Editing a minibinder against a zinc-specific metallo-regulatory protein

The binder covered an exposed strand edge on the target and the largely hydrophobic surface between that strand and a neighboring helix. The target was a zinc-specific metallo-regulatory protein from Bacillota, and the binder was a 94-residue miniprotein. Nothing was measured: all structures and effects on binding were computed.

Target sequence: MEFEEFLRKKGLKVTSQRLAIMKVLESSSSMLTATEIFERVKEILPGVNFSTIYRNVELMKKRGILCTVIRGERIPSYGLRVEEEHHHHFICKGCGKSVVIEYCPMNFMGEEVKKKGFLPVEHEFVVYGFCRDCEGSGLKK

Starting binder sequence: SVEKLSTGNVKGKVNFEATFKEKLFNLKTGKILDILVEIFVDSDDDGYATMYISATLIGDDDDEASEEDEEILKLILELMEKFAKRFVEILENQ

Predicted complex (target, then binder):
Amino acid sequence: MEFEEFLRKKGLKVTSQRLAIMKVLESSSSMLTATEIFERVKEILPGVNFSTIYRNVELMKKRGILCTVIRGERIPSYGLRVEEEHHHHFICKGCGKSVVIEYCPMNFMGEEVKKKGFLPVEHEFVVYGFCRDCEGSGLKK
Amino acid sequence: SVEKLSTGNVKGKVNFEATFKEKLFNLKTGKILDILVEIFVDSDDDGYATMYISATLIGDDDDEASEEDEEILKLILELMEKFAKRFVEILENQ
């Protein structure tokens, strides 16, 4: 789906700042903090300020365009939300690398939940761990 | 909320945490249950592993947990534990 189309589907006007945010996140192999997004967007749009980026990132998260995780320092990191209704990620706690995973708990348990008289409405599944690069670089445990 | 601590043995080292958020519509009451499942798995160098898993209702302060709510939480906990054990098996072969 084109970025413009996705923004409109989620009820947001298409702006250069929002497109730049999406482009930066699409090209990144890891989730980024608001500061990291700002620095990369500034390379595309030199006149942008941090408050503009932060407000748009938070708004885009609220509209379901971005997902977020909190790393161990309580600093939010953001990534593009997959267009599918399901949202399944592995997030590296060391470097912030994000990988879409296909293991969905609801495929496993959805029928049992329905048998009990409940309908699944929406879900989110996130796994946090260390990727091979971070684990192999001297992480002890 | 409900929780469980389990132990076991794994091949190699397995460390992860996970969250599963689920909104369920209760057909009998018309209410939405907003559920958070948290999973923590850690193993030592000898292959001894600990799994902690919890399922909690998140939502309005005035919500009273019914026996039905507790039963669905226990079911979800048990199913997520099985799912997590399968996930551990996949990871330990890496």
């Amino acid at each position: 789906m084109e970025f413009e189309e996705f923004l409109r589907k989620k009820g947001l006007k298409v702006t250069s700042q929002r497109l730049a945010i999406m482009k930066v996140l699409e090209s990144s192999s890891s989730m980024l903090t608001a500061t990291e997004i700002f620095e990369r967007v500034k390379e595309i749009l030199p006149g942008v300020n941090f408050s503009t980026i932060y407000r748009n990132v938070e708004l885009m998260k609220k509209r379901g365009i971005l997902c977020t995780v909190i790393r161990g320092e309580r600093i939010p990191s953001y990534g593009l939300r997959v267009e599918e209704e399901h949202h399944h990620h592995f997030i590296c706690k060391g470097c912030g690398k994000s990988v879409v995973i296909e293991y969905c708990p609801m495929n496993f348990m959805g029928e049992e939940v329905k048998k009990k008289g409940f309908l699944p409405v929406e879900h989110e599944f996130v796994v946090y761990g260390f990727c091979r690069d971070c684990e192999g670089s001297g992480l002890k445990k | 909320s409900v929780e469980k601590l389990s132990t076991g043995n794994v091949k190699g080292k397995v460390n992860f945490e996970a969250t599963f958020k689920e909104k369920l519509f209760n057909l009998k009451t018309g209410k939405i249950l907003d559920i958070l499942v948290e999973i923590f798995v850690d193993s030592d160098d000898d292959g001894y592993a600990t799994m902690y898993i919890s399922a909690t209702l998140i939502g309005d302060d005035d919500d009273e947990a019914s026996e039905e709510d507790e039963e669905i939480l226990k079911l979800i906990l048990e199913l997520m534990e099985k799912f997590a054990k399968r996930f551990v098996e996949i990871l330990e072969n890496q």

The binder's second strand and the following loop ran antiparallel to the target's edge, making backbone hydrogen bonds from target Y128 to G117. Along that strand, binder F20 sat among target P105, M106, M109, H123 and F125. The binder's helix lay alongside, reaching from target F118 to Y103. Residues numbered above 94 always belong to the target, edits always belong to the binder, and the baseline means the best design at the time.

Trial 1 made K13Q, T19E and I90T, and honestly, the prediction looked like a wash. On the binder's strand, E19 kept the backbone hydrogen bond to target V126 and added contact with Y128. The smaller, more polar T90 still rested against target Y103, while loop position 13 stayed at the fringe. The starting design remained the baseline.

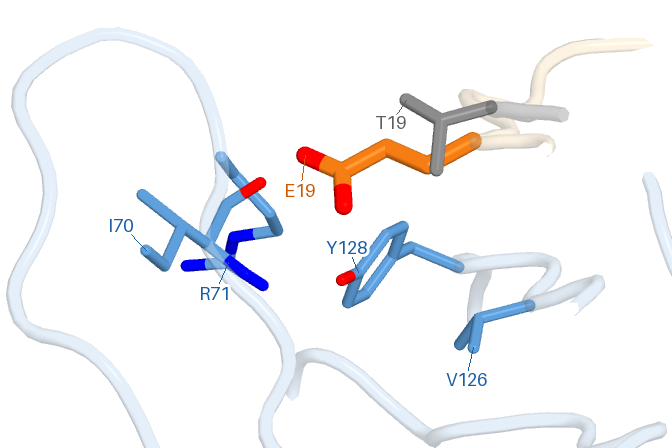
T19E is shown near target I70, R71, V126 and Y128, with the old side chain gray, the new one orange and target residues blue. Each close-up shows one of several predicted models, with close polar atoms joined by dashes; the description keeps to bonds found in a majority of the models.

With E17V, F25Y and G59P in trial 2, the binder was expected to bind just as tightly. Valine gave up binder E17's salt bridge to target K93 and its packing against Y128, but strand positions 17 and 25 both kept their backbone hydrogen bonds. Binder loop position 59 had no lasting contact with the target. The salt bridge was probably dispensable, as exposed ones often are.

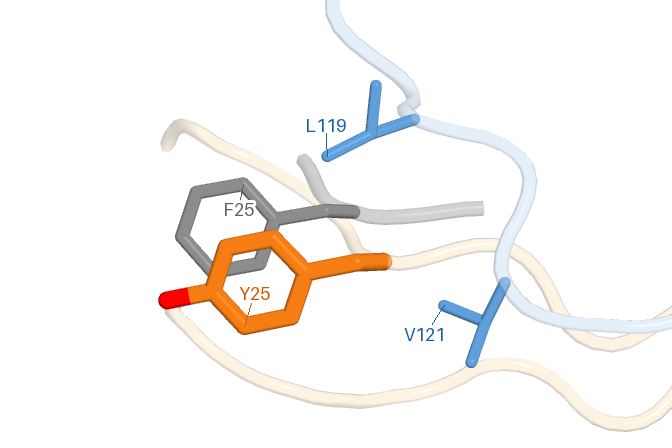
F25Y is shown beside target L119 and V121.

In trial 3, the predicted change in binding for K23R, N26D and F87W was negligible. Arginine preserved the strand's positive charge and its salt bridge to target E122, and binder D26 still lay against F118. On the helix, W87 held on to target Y103 but lost V127, so the larger ring brought no wider reach.

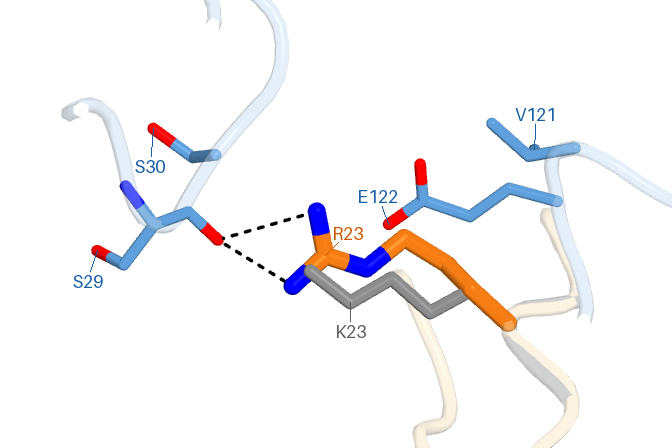
K23R is shown with target S29, S30, V121 and E122, the old binder overlaid on the new pose.

Trial 4 modeled K13R, F25M and Q94L, which appeared to leave binding unaffected. Binder position 25 bonded to target L119 through its backbone, which may explain why methionine, tyrosine and phenylalanine served about equally. Binder R13 made no stable contact, and the terminal L94 only grazed the target's tail.

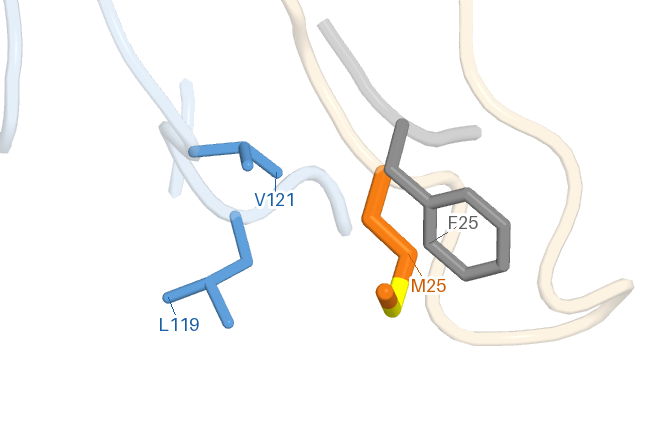
F25M is shown next to target L119 and V121.

In trial 5, the predicted affinity of the K21I and L91M variant increased. Binder I21 kept the backbone hydrogen bond to target E124, helix position 91 made no persistent contact before or after, and binder K23 lost its salt bridge to E122. The contacts therefore did not explain the gain. Beta-branched isoleucine favors strand geometry and might have steadied the pairing, but neither edit was tested alone. Both entered the baseline.

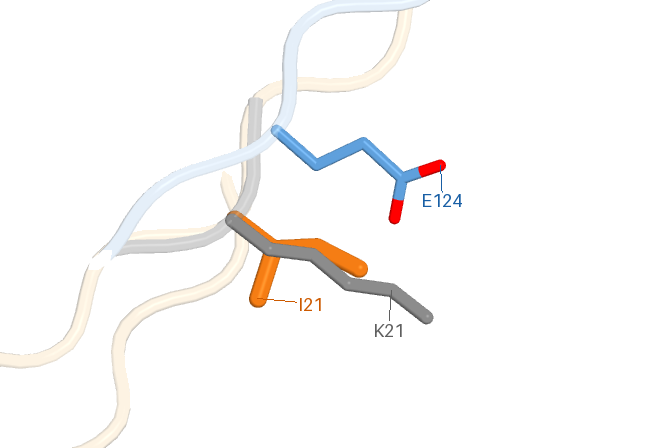
K21I is shown opposite target E124, the old binder overlaid on the new pose.

Trial 6 introduced L27H, K28F and R86W, and the mutant looked no better or worse in the prediction. In the binder's loop, H27 kept the backbone bond to target G117, while F28 only brushed K116 through F118. On the helix, W86 traded a glancing contact with target F108 for a firmer one with Y103. These rings may have been too exposed to contribute much.

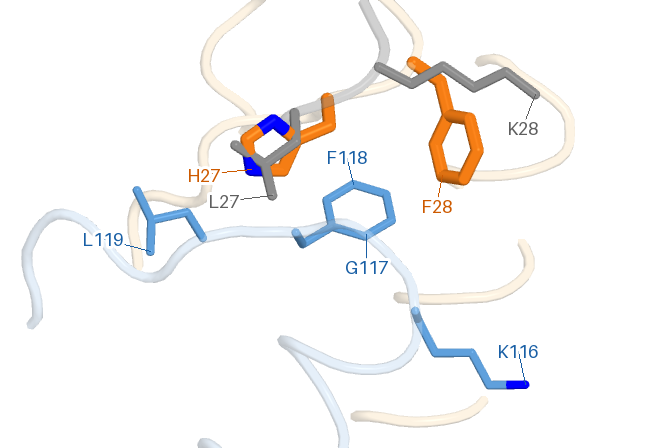
L27H and K28F are shown with target K116, G117, F118 and L119.

With T19I and L24F in trial 7, binding was expected to be about as tight as the baseline's. Both strand residues reached further: binder I19 met target Y128, and F24 added M106 to the leucine's contacts with V113, F118 and P120. Meanwhile binder L75 lost target E112. There seemed to be room for a ring at position 24, but no clear reward.

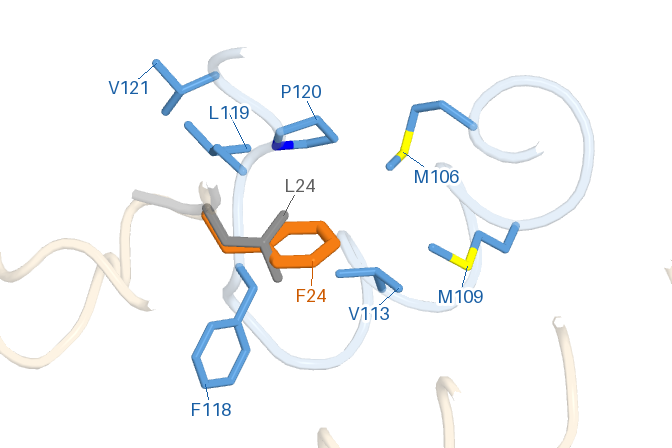
L24F is shown among target M106, M109, V113, F118 and P120.

For F16I, I72V and F83I in trial 8, the computed change in binding was a decrease. On the strand, I16 barely reached target V127, where phenylalanine had sat firmly. On the helix, V72 exchanged target K116 for V113, and I83 gained M109 but lost C104 and F125. Binder A18 also lost F125. Shrinking these side chains probably loosened the cover over the target's strand, though no single edit could be blamed.

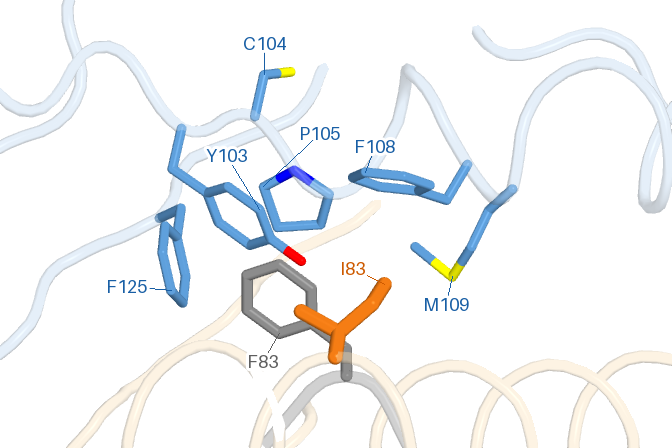
F83I is shown with target Y103, C104, P105, F108, M109 and F125.

Trial 9 modeled T19I, I21K and E22P, which together appeared to enhance binding. The restored binder K21 lay against target E124, and K23 regained its salt bridge to E122. Binder I19 kept its backbone bond to V126, while P22 only skimmed M106 and H123, which glutamate had contacted more closely. Proline may have helped by restricting the backbone or by removing a charge beside a hydrophobic patch, but its effect was not isolated. All three edits joined M91 in the baseline.

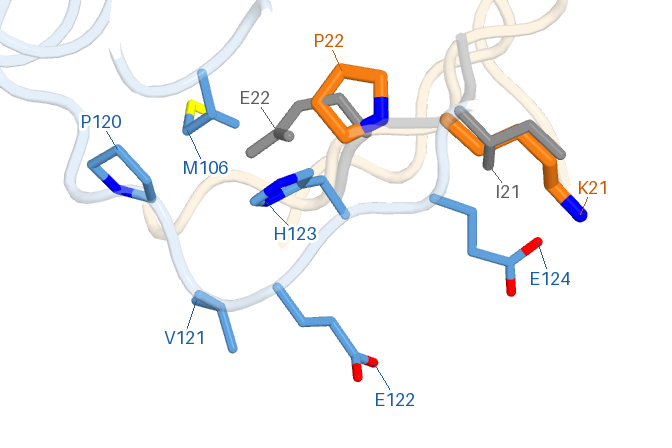
E22P and I21K are shown with target M106 and P120 through E124.

In trial 10, the K13S, F20L and E68L variant maintained its predicted affinity. Binder L20 still reached target P105, H123 and F125 but lost M106 and M109. The neighboring P22 picked up M109, so a smaller hydrophobic residue may have sufficed with some help. On the helix, L68 met target F118 as glutamate had, and S13 stayed clear of the interface.

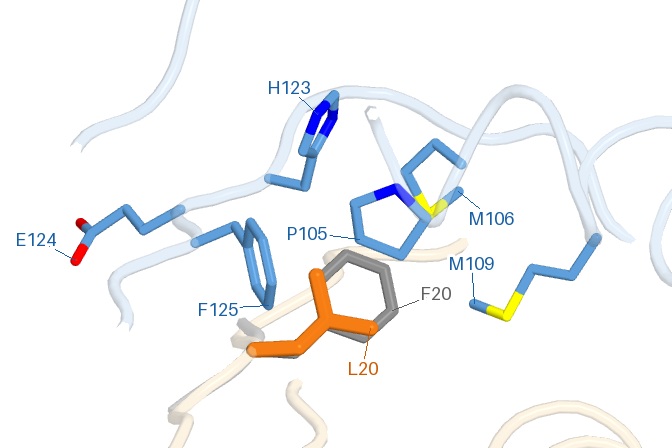
F20L is shown among target P105, M106, M109, H123, E124 and F125.

Trial 11 combined K13R, E71D and I90A, and frankly, the computed result was a draw. Binder R13 had no regular partner, D71 lost a faint contact with target K116, and A90 drew back from Y103. The contact made by position 90, near the end of the helix, apparently mattered little.

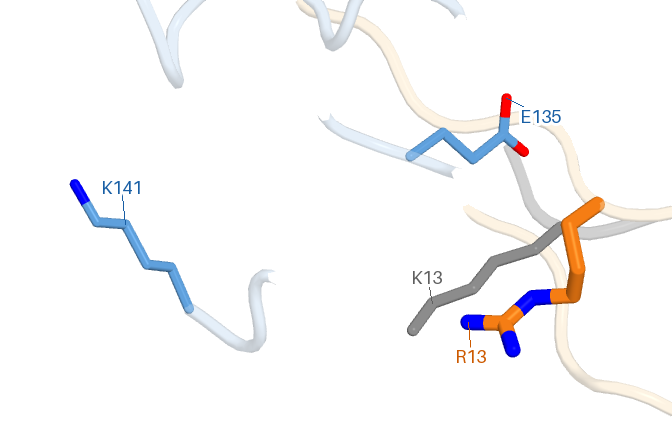
K13R is shown with target E135 and K141.

With I19M, F20R and K82H in trial 12, the binder was expected to bind far less tightly. It could no longer be placed reliably on the target, so there were no new contacts to interpret. In the baseline, binder I19 had paired with target V126, K82 had leaned on F108, and F20 had filled the pocket around P105, M109 and F125. Putting a charge into that mostly nonpolar pocket was the likeliest cause, although the other edits could have contributed.

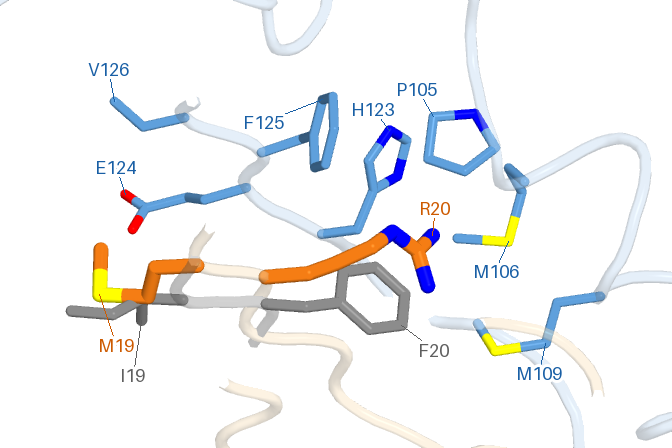
F20R and I19M are shown with target P105, M106, M109 and H123 through V126.

In trial 13, the predicted change in binding for K21I, L75F and I90V was an increase. On the helix, F75 spanned target E112 and K116, where leucine had met only K116, plausibly by lying along the aliphatic stems of those charged residues. Binder V90 kept Y103, and I21 kept its backbone bond to E124 while losing the lysine's packing. Elsewhere, binder M91 reached target F90, P22 met M109 and I72 regained K116. The benefit may have come from this broader fit, and all three edits were carried into the baseline.

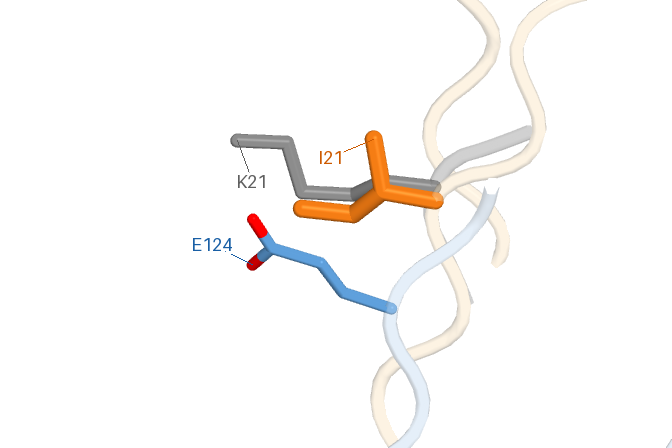
K21I is shown beside target E124, with the old binder superimposed on the new pose.

Trial 14 modeled L27K and K82E, and binding appeared unchanged. In the loop, binder K27 held target G117 through the backbone, as leucine and histidine had. On the helix, E82 still leaned on target F108 despite the reversed charge, suggesting that this contact used mainly the side chain's carbon atoms.

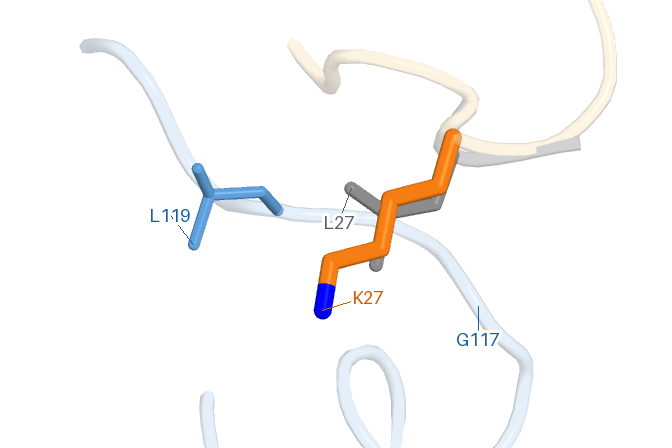
L27K is shown near target G117 and L119.

In trial 15, the predicted affinity of the F25Y, I72F and Q94N variant decreased. Each edited residue kept its partners, including target K116 and F118 for binder F72. Further along the helix, however, M80 lost target M109, F87 lost F125, and M91 lost target F90. Since F25Y had been tolerated earlier and binder position 94 was peripheral, the bulkier F72 may have shifted the helix.

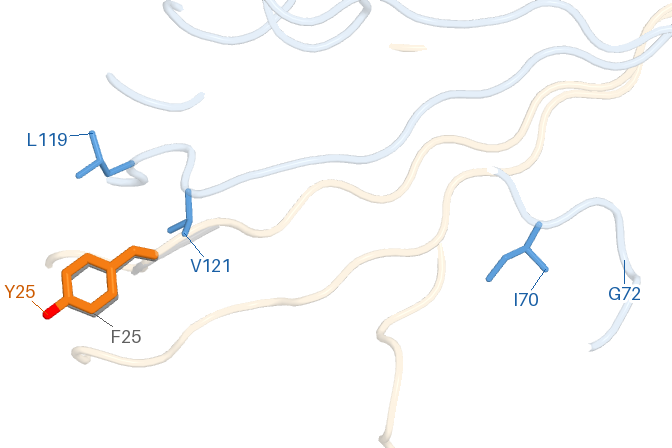
F25Y is shown with target I70, G72, L119 and V121.

Trial 16 made I21S, V41I and F83L, and honestly, the prediction looked like a step backward. Binder L83 gained target Y103 but lost F125, while F20, P22 and L79 each loosened their hold on the target's helix. S21 kept its backbone bond to E124, though serine favors strands less than isoleucine does, and binder I41 lay off the interface. Losing the ring at position 83 was a plausible cause, echoing trial 8.

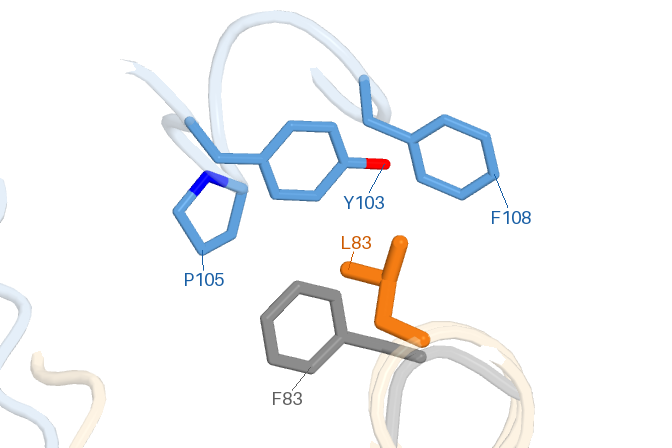
F83L is shown with target Y103, P105 and F108, the old binder overlaid on the new pose.

With L79V and F83L in trial 17, the binder was expected to bind less tightly. Binder V79 kept target M109 but fell short of E112, and L83 again missed F125. On the binder's strand, A18 lost F125, F20 lost M106 and P22 lost M109. The helix and strand seemed to pack as a unit, so that trimming one disturbed the other.

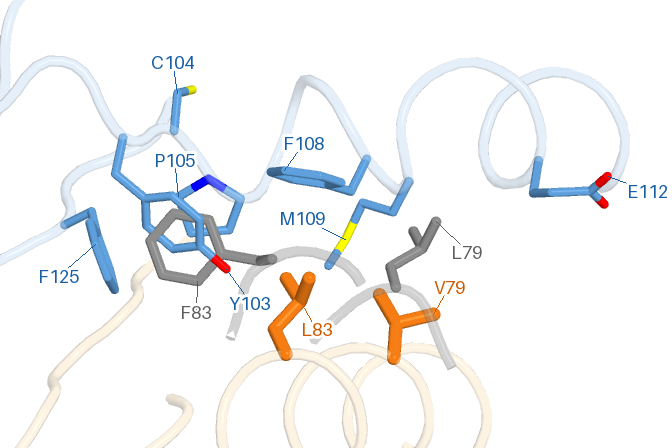
F83L and L79V are shown with target Y103, P105, F108, M109, E112 and F125.

For F20A, N26K and K82E in trial 18, the computed change in binding was a large decrease. Alanine left the pocket of binder F20 essentially empty, only grazing target E124 and F125. Binder K26 still met F118, and E82 eased away from F108. Because K82E had been tolerated in trial 14, the missing ring was the most convincing explanation.

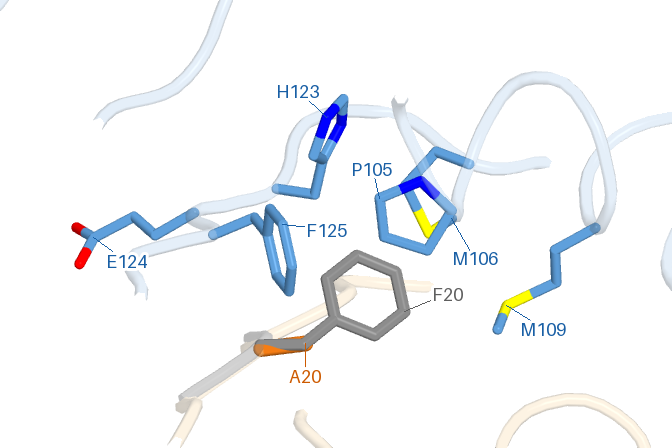
F20A is shown among target P105, M106, M109, H123, E124 and F125.

Trial 19 modeled N26S and I76Y, which appeared to impair binding. Binder S26 stayed against target F118, and Y76 added V113 to the isoleucine's contact with M109. Binder F75 also gained V113, but P22 lost M109, I72 lost K116 and M80 lost P105. The large tyrosine, with its polar tip, probably disturbed a seam that isoleucine had fitted.

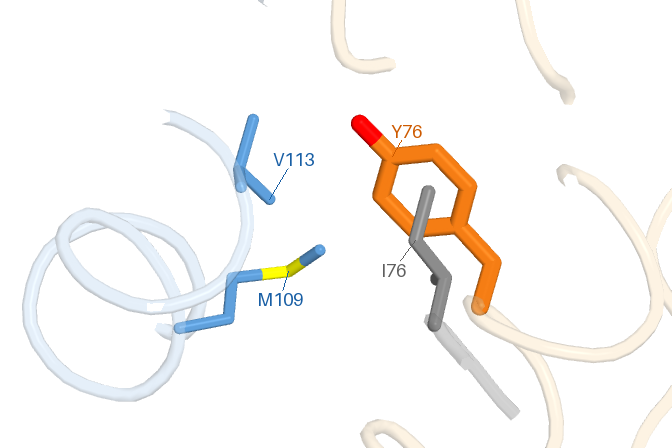
I76Y is shown against target M109 and V113.

The best design was the one from trial 13. It differed from the start by T19I, K21I, E22P, L75F, I90V and L91M, and it was predicted to bind far better, with a confidently modeled interface.

Final binder sequence: SVEKLSTGNVKGKVNFEAIFIPKLFNLKTGKILDILVEIFVDSDDDGYATMYISATLIGDDDDEASEEDEEILKFILELMEKFAKRFVEVMENQ

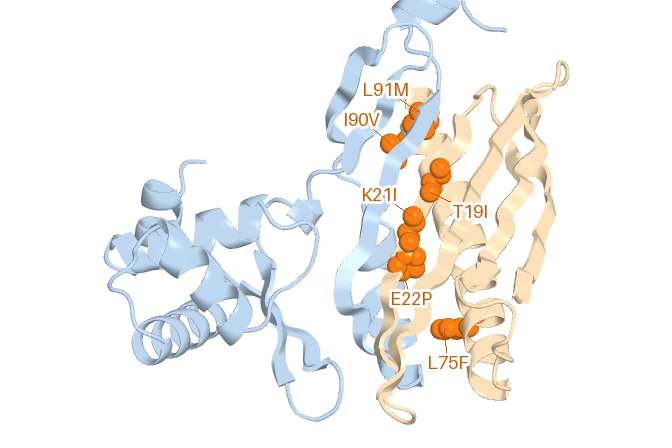
The whole final complex is shown with the target pale blue, the binder pale orange and the side chains that differ from the start as orange spheres.

The predictions favored a binder that paired its backbone with the target's edge from G117 to Y128 and covered the adjacent hydrophobic surface. Binder position 20 appeared to need a substantial nonpolar side chain for the pocket around target P105, H123 and F125: phenylalanine or leucine served, whereas arginine and alanine accompanied the largest losses. Position 83 favored phenylalanine, which reached target F125 where leucine and isoleucine did not. Isoleucine at 19 and 21, proline at 22, phenylalanine at 75, valine at 90 and methionine at 91 were favored in combination, with none proven individually.

The predictions argued against charging or emptying the pocket at binder position 20, trimming the helix face at 79 and 83, or replacing the isoleucines at 72 and 76 with aromatic rings. Positions that mainly offered backbone, such as 17, 25 and 27, and peripheral ones such as 13, accepted varied side chains with little predicted effect.